Researcher: Which surface of the target does the binder cover?

Modeller: The nanobody lies across several strands and adjoining loops of a mannose-6-phosphate isomerase type II C-terminal domain-containing protein, where hydrophobic side chains sit among charged ones. The structures, and every verdict on whether binding rises, falls or holds, are computed rather than measured.

Researcher: The target sequence is: MNVDSNEKVDRPWGYYINLYGDNNSGYRVKKIVVNVKGKLSLQSHDHRVEHWIIVKGEGRVIVGENCFSVGKGIHIYIPKKALHRIENIGEEDLELIETQIGDYLGEDDIIRYEDIYNRI

The starting nanobody is: QVQLQESGGGVVGPGGSLRLACAFSGRTISTFLMAWFRQTPGEERDFVAAISRSGRKTSYGDFVEGRFTITRDNAKNTVNLQMNFLKPEDTADYYCAALDLSPPGPSSWYWGQGTQVTVSS

Computed backbone of the complex, before any changes:
């Protein structure tokens, strides 16, 4: 298996680590850590689906038309093109495992609609 | 307080066009992502289109295939959906939706009441 490095990628809301997979394998696994009060950009992807499993903390999720709270052990499915975001609403780091599956997993397959950290 | 009012729905033949409008009130539209969804009875809502606060980023559901265009006018507090080359499968209730992305607090969707679009021969 060809994996990206396990190097930590820092972001204003926290960080992620690429764990397994790449565009050639048709999947990619990341660990995502979101600081208290952190939130990811509201985004969508044209060519992949995502599965999120919450492993620590409390979050609020937007997926398509739905907004709901999640905690440890909850699975979230994100279809292609669905608007999605996760926000830490708890008092500790929010940690999740993200599995991306699709025919194209390039980092340019992203539409960022909103980013409270002004990256767009 | 935030209120969304759709208009422009109606009955049209296949291949026809309609322009849906959404009047936004209660706050300024400029802090909201705006979107259109549609729903047929007994089904979940389908994503139709979204437009960023500035209007510079748009996206569309797969079934749109270049036939619809979402636009916004922040000065007039409006969002429009131009719908061309309408097909019978486009028959649905169309909902304007606004996503509040302003801090503070968790984001949530605000919804209009919907406007019916019927495409029939």
């Amino acid at each position: 298996m060809n994996v990206d490095s396990n190097e930590k990628v820092d972001r204003p809301w926290g960080y992620y680590i690429n764990l397994y997979g790449d565009n050639n394998s048709g999947y990619r696994v990341k660990k995502i850590v979101v600081n208290v009060k952190g939130k990811l950009s509201l985004q969508s992807h044209d060519h992949r689906v995502e599965h999120w499993i919450i492993v620590k903390g409390e979050g609020r999720v937007i997926v398509g038309e739905n907004c709901f709270s999640v905690g440890k052990g909850i699975h979230i499915y994100i279809p292609k093109k669905a608007l999605h975001r996760i926000e830490n609403i708890g008092e500790e780091d929010l940690e999740l495992i993200e599995t991306q599956i699709g025919d194209y997993l390039g980092e340019d397959d992203i539409i960022r609609y909103e980013d409270i950290y002004n990256r767009i | 307080q935030v209120q969304l009012q759709e208009s422009g729905g109606g009955v049209v033949g296949p291949g026809g066009s309609l322009r849906l409008a959404c009047a936004f009130s209660g706050r300024t539209i400029s802090t909201f992502l705006m979107a259109w969804f549609r729903q047929t009875p007994g089904e979940e809502r389908d994503f139709v289109a979204a437009i960023s606060r500035s209007g510079r980023k748009t996206s569309y559901g797969d079934f749109v295939e270049g036939r619809f265009t979402i636009t916004r006018d922040n000065a007039k507090n409006t969002v429009n959906l131009q719908m061309n080359f309408l097909k019978p499968e486009d028959t649905a209730d169309y909902y304007c939706a606004a996503l509040d992305l302003s801090p503070p607090g968790p984001s949530s969707w605000y919804w209009g009441q919907g406007t019916q679009v019927t495409v029939s021969s």

Numbering runs sequentially along each chain, without an antibody scheme. What touches what?

Modeller: In the binder's CDR2, R53 forms a salt bridge with target E114, and S59 hydrogen-bonds to target Y113. CDR3 covers target L42, R60, I62 and R85, while the framework meets target E65 and K81. This design is our initial running best, and mutations carry forward only when a variant improves on the running best.

Researcher: L101P/P103S/P106L: good idea or bad idea for binding?

Modeller: Bad idea; predicted binding drops. In the starting CDR3, L101 rests against target L42 and E114, P106 meets target R60, and P103 has no stable partner. The variant cannot be placed reliably, so its contacts cannot tell us which mutation matters.

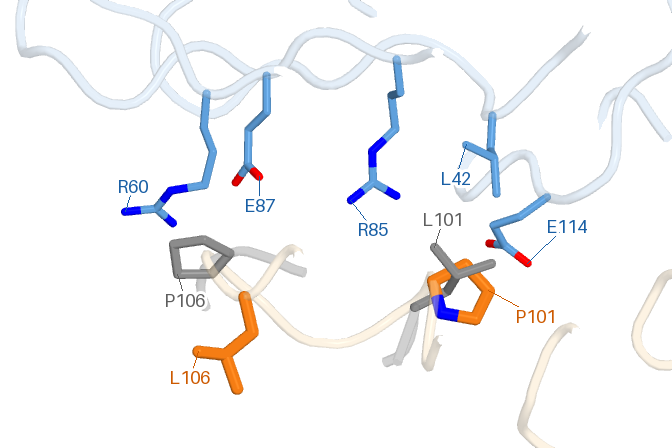
L101P and P106L near target L42, R60 and E114, with old side chains gray, new ones orange and target residues blue. These views use one predicted model apiece and draw its polar contacts as dashes; the description keeps to bonds found in a majority of the models.

Researcher: Describe the change in predicted affinity resulting from S52R/L101Y/S107G.

Modeller: Predicted affinity falls sharply, and no dependable complex emerges. Glycine removes the CDR3 hydroxyl that bonds to target R85. Arginine adds bulk where CDR2 only grazes target Y113 and E114, as does tyrosine beside target L42, so crowding may contribute.

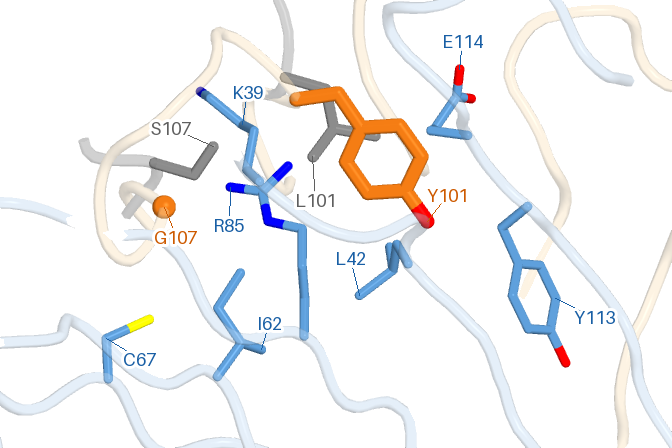
L101Y and S107G, laid onto the earlier design's pose, near target L42, R85 and E114.

Researcher: Would G105R/P106L/S107T likely compromise the binder's hold on the target?

Modeller: Unlikely; the predicted hold stays about the same. In CDR3, T107 keeps a hydroxyl and the bond to target R85, adding a backbone hydrogen bond to target R60 and packing against target I62. Neither R105 nor L106 of the binder finds a lasting partner. Gains and losses may cancel, and the running best is unchanged.

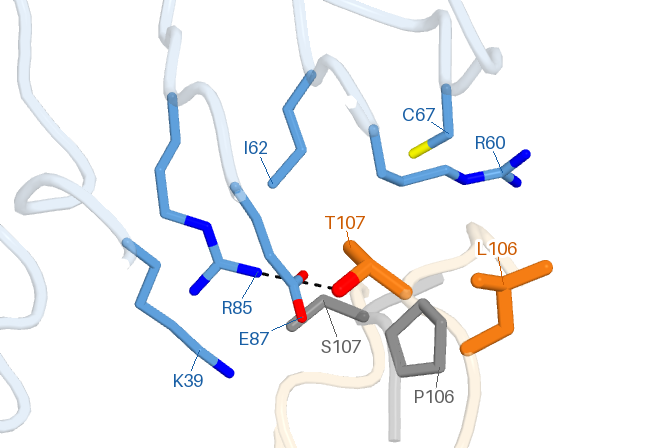
S107T and P106L near target R60, I62 and R85.

Researcher: Classify the effect of S59T/S107R on affinity: enhancing, neutral or detrimental?

Modeller: Strongly detrimental, by prediction. Both original serines make hydrogen bonds, S59 to target Y113 and S107 to target R85. The new arrangement is uncertain, but threonine's branch may crowd the tyrosine, and arginine would bring positive charge toward an already positive patch.

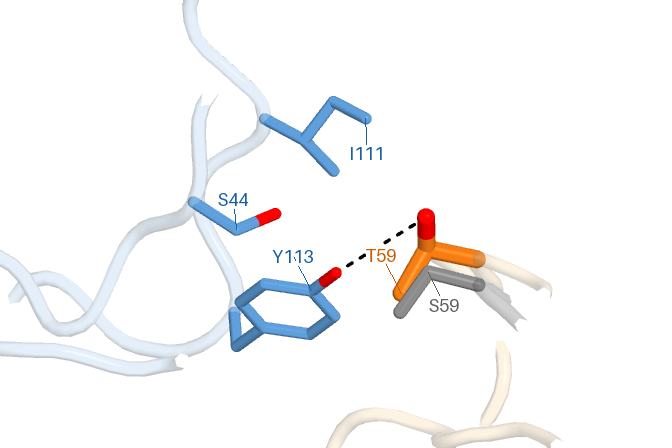
S59T near target S44, I111 and Y113.

Researcher: Does A50I/K57F/L101R make the binder less effective?

Modeller: Yes, it is predicted to be far less effective, with no trustworthy placement. In CDR2, A50 only brushes target L83, and K57 brushes target I111 and R112, so bulkier replacements may not fit. CDR3 also acquires a charge where leucine covers hydrophobic target L42.

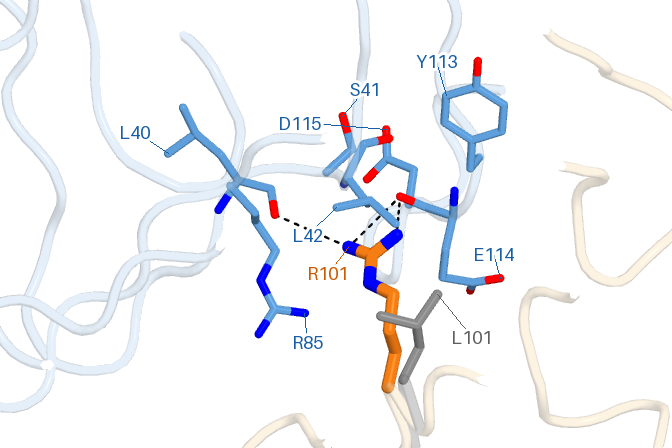
L101R near target L42, R85 and E114.

Researcher: Is the L99Y/S108W variant going to bind worse?

Modeller: Yes, much worse in the prediction. Binder L99 nestles against target L42 and I62, while S108 just reaches target C67. Two large aromatics could overfill this part of CDR3, although the modelled complex is too uncertain to show it.

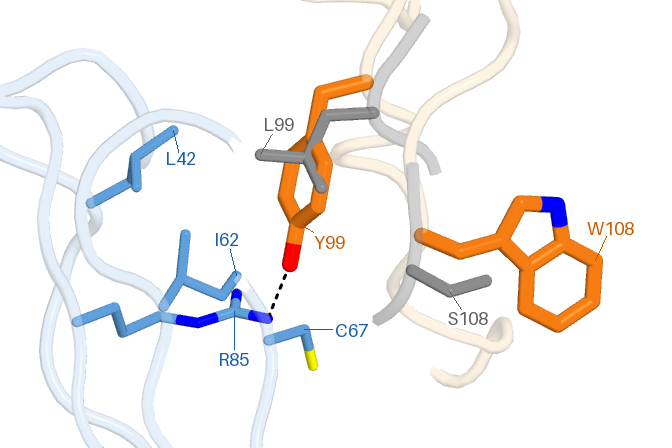
L99Y and S108W near target L42, I62 and C67.

Researcher: L99P/S107T/W109F: good idea or bad idea?

Modeller: Bad idea; computed binding drops steeply, and the pose is unresolved. Binder W109 packs against target E65 and L83 and hydrogen-bonds to the backbone of target G64. Phenylalanine lacks the ring NH for that bond, and proline may disturb the packing at binder position 99. S107T appears in the earlier neutral variant, so suspicion leans toward the other two.

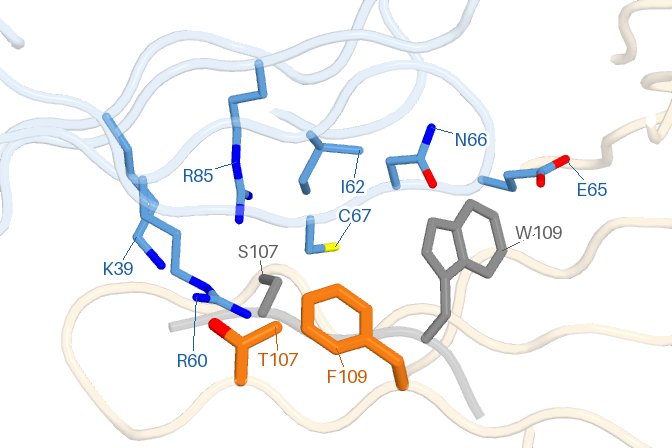
W109F and S107T, laid onto the earlier design's pose, near target I62, E65 and R85.

Researcher: Describe what T58L/S59Y/L99E does to predicted affinity.

Modeller: It falls a long way, leaving no reliable structure. Glutamate would put a charge against hydrophobic target L42 and I62, and tyrosine may be too large for serine's place beside target Y113. Binder T58 has only a glancing contact with target I111 to lose.

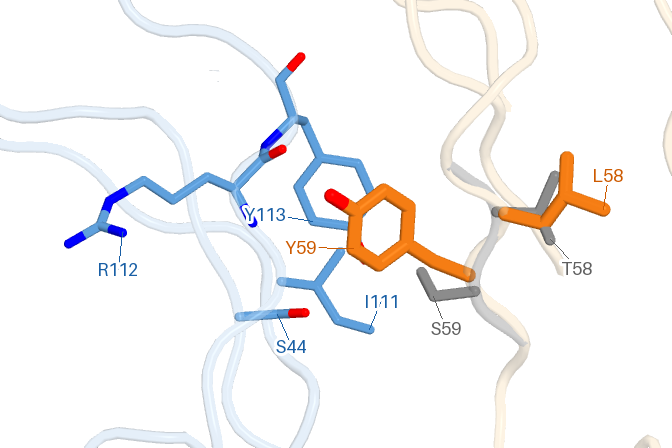
S59Y and T58L, laid onto the earlier design's pose, near target I111 and Y113.

Researcher: Would R53K/L99T likely compromise the hold?

Modeller: Yes, severely, according to the prediction. Binder R53 holds target E114 through a salt bridge, packing and a backbone hydrogen bond. Lysine keeps the charge but lacks arginine's broad, flat tip, and threonine offers target L42 and I62 less hydrophobic surface. Either could matter, and the variant has no settled pose to distinguish them.

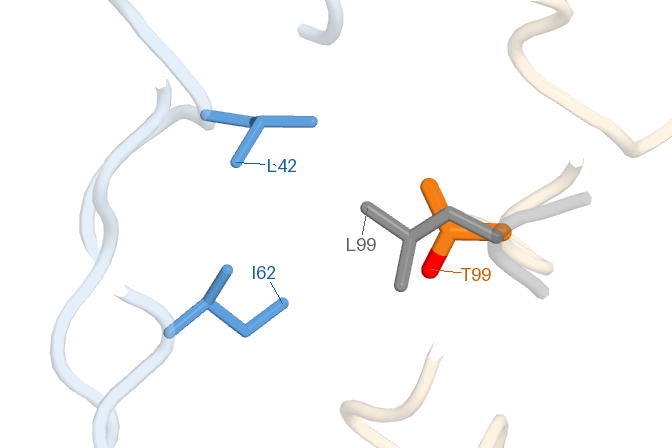
L99T near target L42 and I62.

Researcher: Classify S59G/P104V/P106L: enhancing, neutral or detrimental?

Modeller: Strongly enhancing in the prediction, so this becomes the running best. Binder G59 bonds to target Y113 through its backbone, replacing serine's side-chain contacts. In CDR3, L106 lies against target R60 as proline does, and position 104 still has no steady partner. Elsewhere, binder A50 gains packing against target L83, and binder S107 a backbone bond to target R60. Removing the side chain may let the surfaces settle closer, though no mutation is isolated.

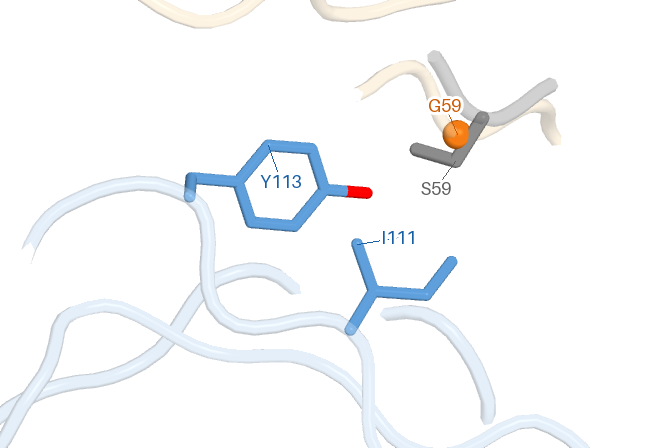
S59G near target I111 and Y113.

Researcher: Does adding S52V/K57L/S107D render that design less effective?

Modeller: Yes, predicted binding is much weaker. Binder V52 preserves packing against target Y113, but L57 loses it. Binder D107 trades serine's contacts for salt bridges with target K39 and R85, yet sits near negative target E87. Binder R53 also loses its packing and backbone bond to target E114. Repulsion and a loosened CDR2 may outweigh the new bridges.

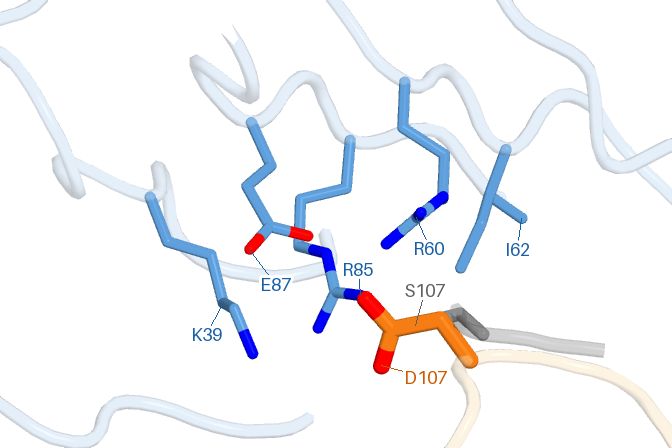
S107D near target K39, R85 and E87.

Researcher: Is the L101P/S102Y variant going to bind worse?

Modeller: No, it is predicted to bind better, and both mutations join the running best. Where binder S102 has no stable contact, Y102 lies against target loop residues D115 and I116 and hydrogen-bonds to their backbone. Binder P101 still touches target E114 and gains a backbone bond to target R85. These gains seem to outweigh lost packing against target L42 and binder E44's approach to like-charged target E65. L101P also occurs in an earlier weaker variant, so its company probably matters.

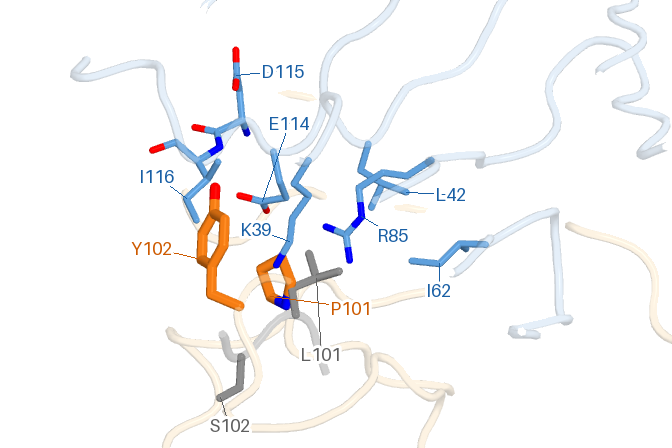
L101P and S102Y near target R85, E114, D115 and I116.

Researcher: R53P/G59P/S108I: good idea or bad idea?

Modeller: Bad idea; expected binding drops heavily, with no credible pose. Binder R53 and G59 make backbone bonds to target E114 and Y113. Proline has no backbone NH and restricts the chain, so it could disrupt both, besides removing the salt bridge. Binder S108 only skims target C67.

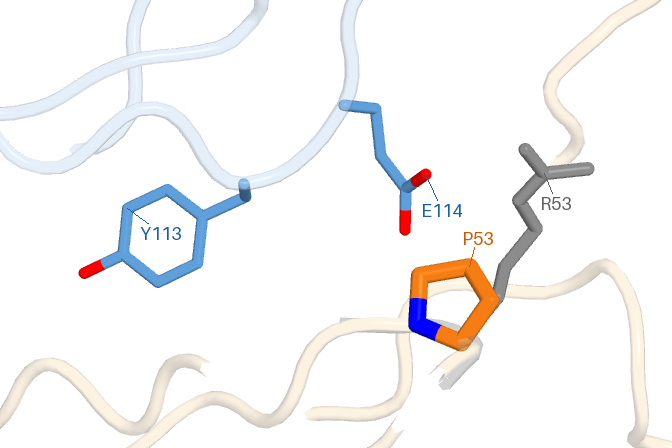
R53P, laid onto the earlier design's pose, near target Y113 and E114.

Researcher: Describe the change in predicted affinity from L99I/S107W.

Modeller: It falls sharply. Binder L99 packs against target I62, whereas I99, branching closer to the backbone, hardly reaches it. Binder W107 keeps serine's contacts with target R60 and I62 and adds packing against target R85. These modest changes do not explain so large a fall.

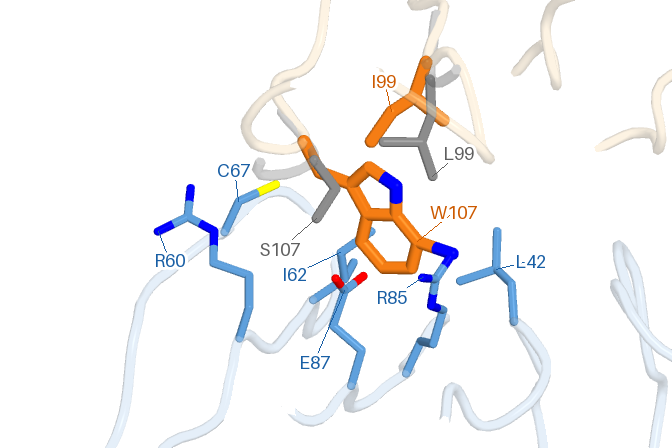
S107W and L99I near target R60, I62 and R85.

Researcher: Would R53N/K57G likely compromise the hold?

Modeller: Yes, the modelled hold weakens greatly. Short, neutral N53 loses all of arginine's contacts with target E114, and G57 gives up lysine's packing against target I111 and Y113. CDR3 also loses bonds to target R85 and D115, while gaining one to target K39. The long CDR2 side chains may help seat the whole binder.

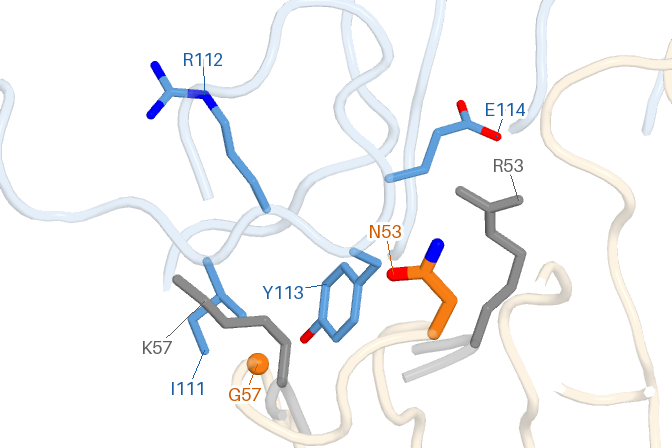
K57G and R53N near target I111, Y113 and E114.

Researcher: Classify G59I/L106H: enhancing, neutral or detrimental?

Modeller: Predicted to be strongly detrimental. Isoleucine adds a branched side chain where glycine's backbone meets target Y113, and histidine replaces the leucine against target R60. Crowding at binder position 59 would fit the other variants there, but this complex cannot be modelled with confidence.

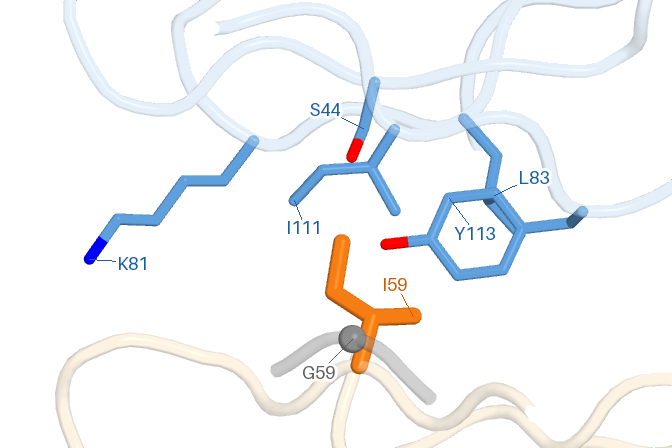
G59I near target L83, I111 and Y113.

Researcher: Does L99A/P103V/S107F make the binder less effective?

Modeller: Yes, far less, by prediction. Binder A99 no longer reaches target I62, while F107 retains its predecessor's contacts and also meets target C67. Binder V103 gains a backbone bond to target K39, and binder Y102 swaps its bond to target I116 for one to target E114. The additions apparently fail to compensate, perhaps because leucine's packing is missing.

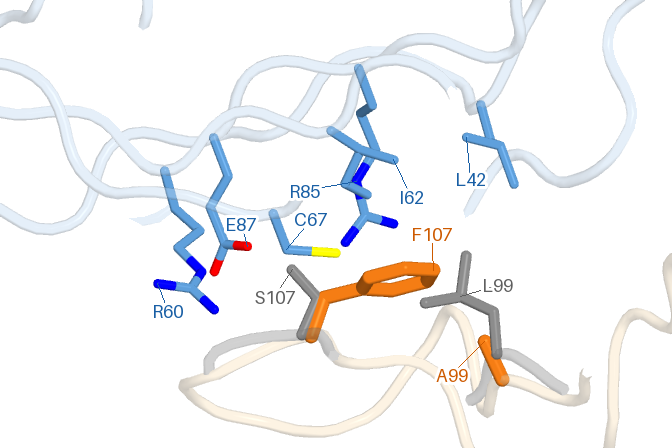
S107F and L99A near target R60, I62 and C67.

Researcher: Which design is best overall?

Modeller: The one carrying S59G/L101P/S102Y/P104V/L106 in place of the starting residues, the last through P106L. It is predicted to bind far better than the start, with a confidently modelled interface.

Its sequence is: QVQLQESGGGVVGPGGSLRLACAFSGRTISTFLMAWFRQTPGEERDFVAAISRSGRKTGYGDFVEGRFTITRDNAKNTVNLQMNFLKPEDTADYYCAALDPYPVGLSSWYWGQGTQVTVSS

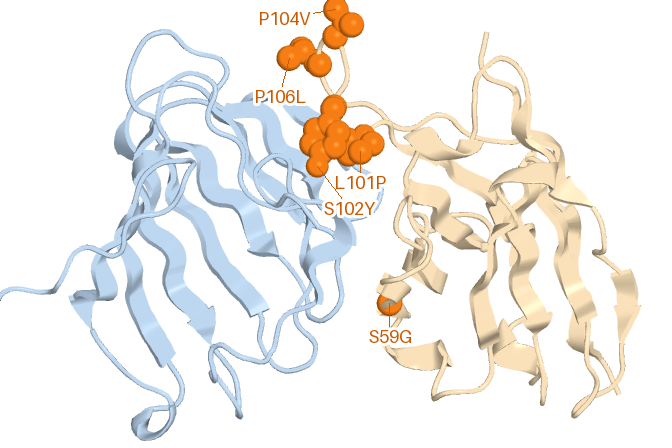
The whole final complex, with the target pale blue, the binder pale orange and side chains that differ from the start as orange spheres.

Researcher: What does this target want from a binder?

Modeller: Mutations always come in groups here, so individual preferences are inferences. Along the target strand from I111 to E114, the predictions favor a CDR2 with arginine at 53 for the salt bridge, lysine's long chain at 57 for packing, and glycine at 59 for a close backbone approach.

In CDR3, they favor leucine at 99 against target I62, and P101 paired with Y102, whose ring and hydroxyl reach target D115 and I116. Binder position 107 suits a small hydroxyl side chain, serine or possibly threonine. Binder W109 and the framework cover the target loop around E65, while binder D62 pairs with target K81.

The predictions disfavor bulk or proline at binder position 59, large or charged residues at 107, and replacing R53 or L99, even conservatively. Extra contacts, salt bridges included, do not by themselves bring better predicted binding.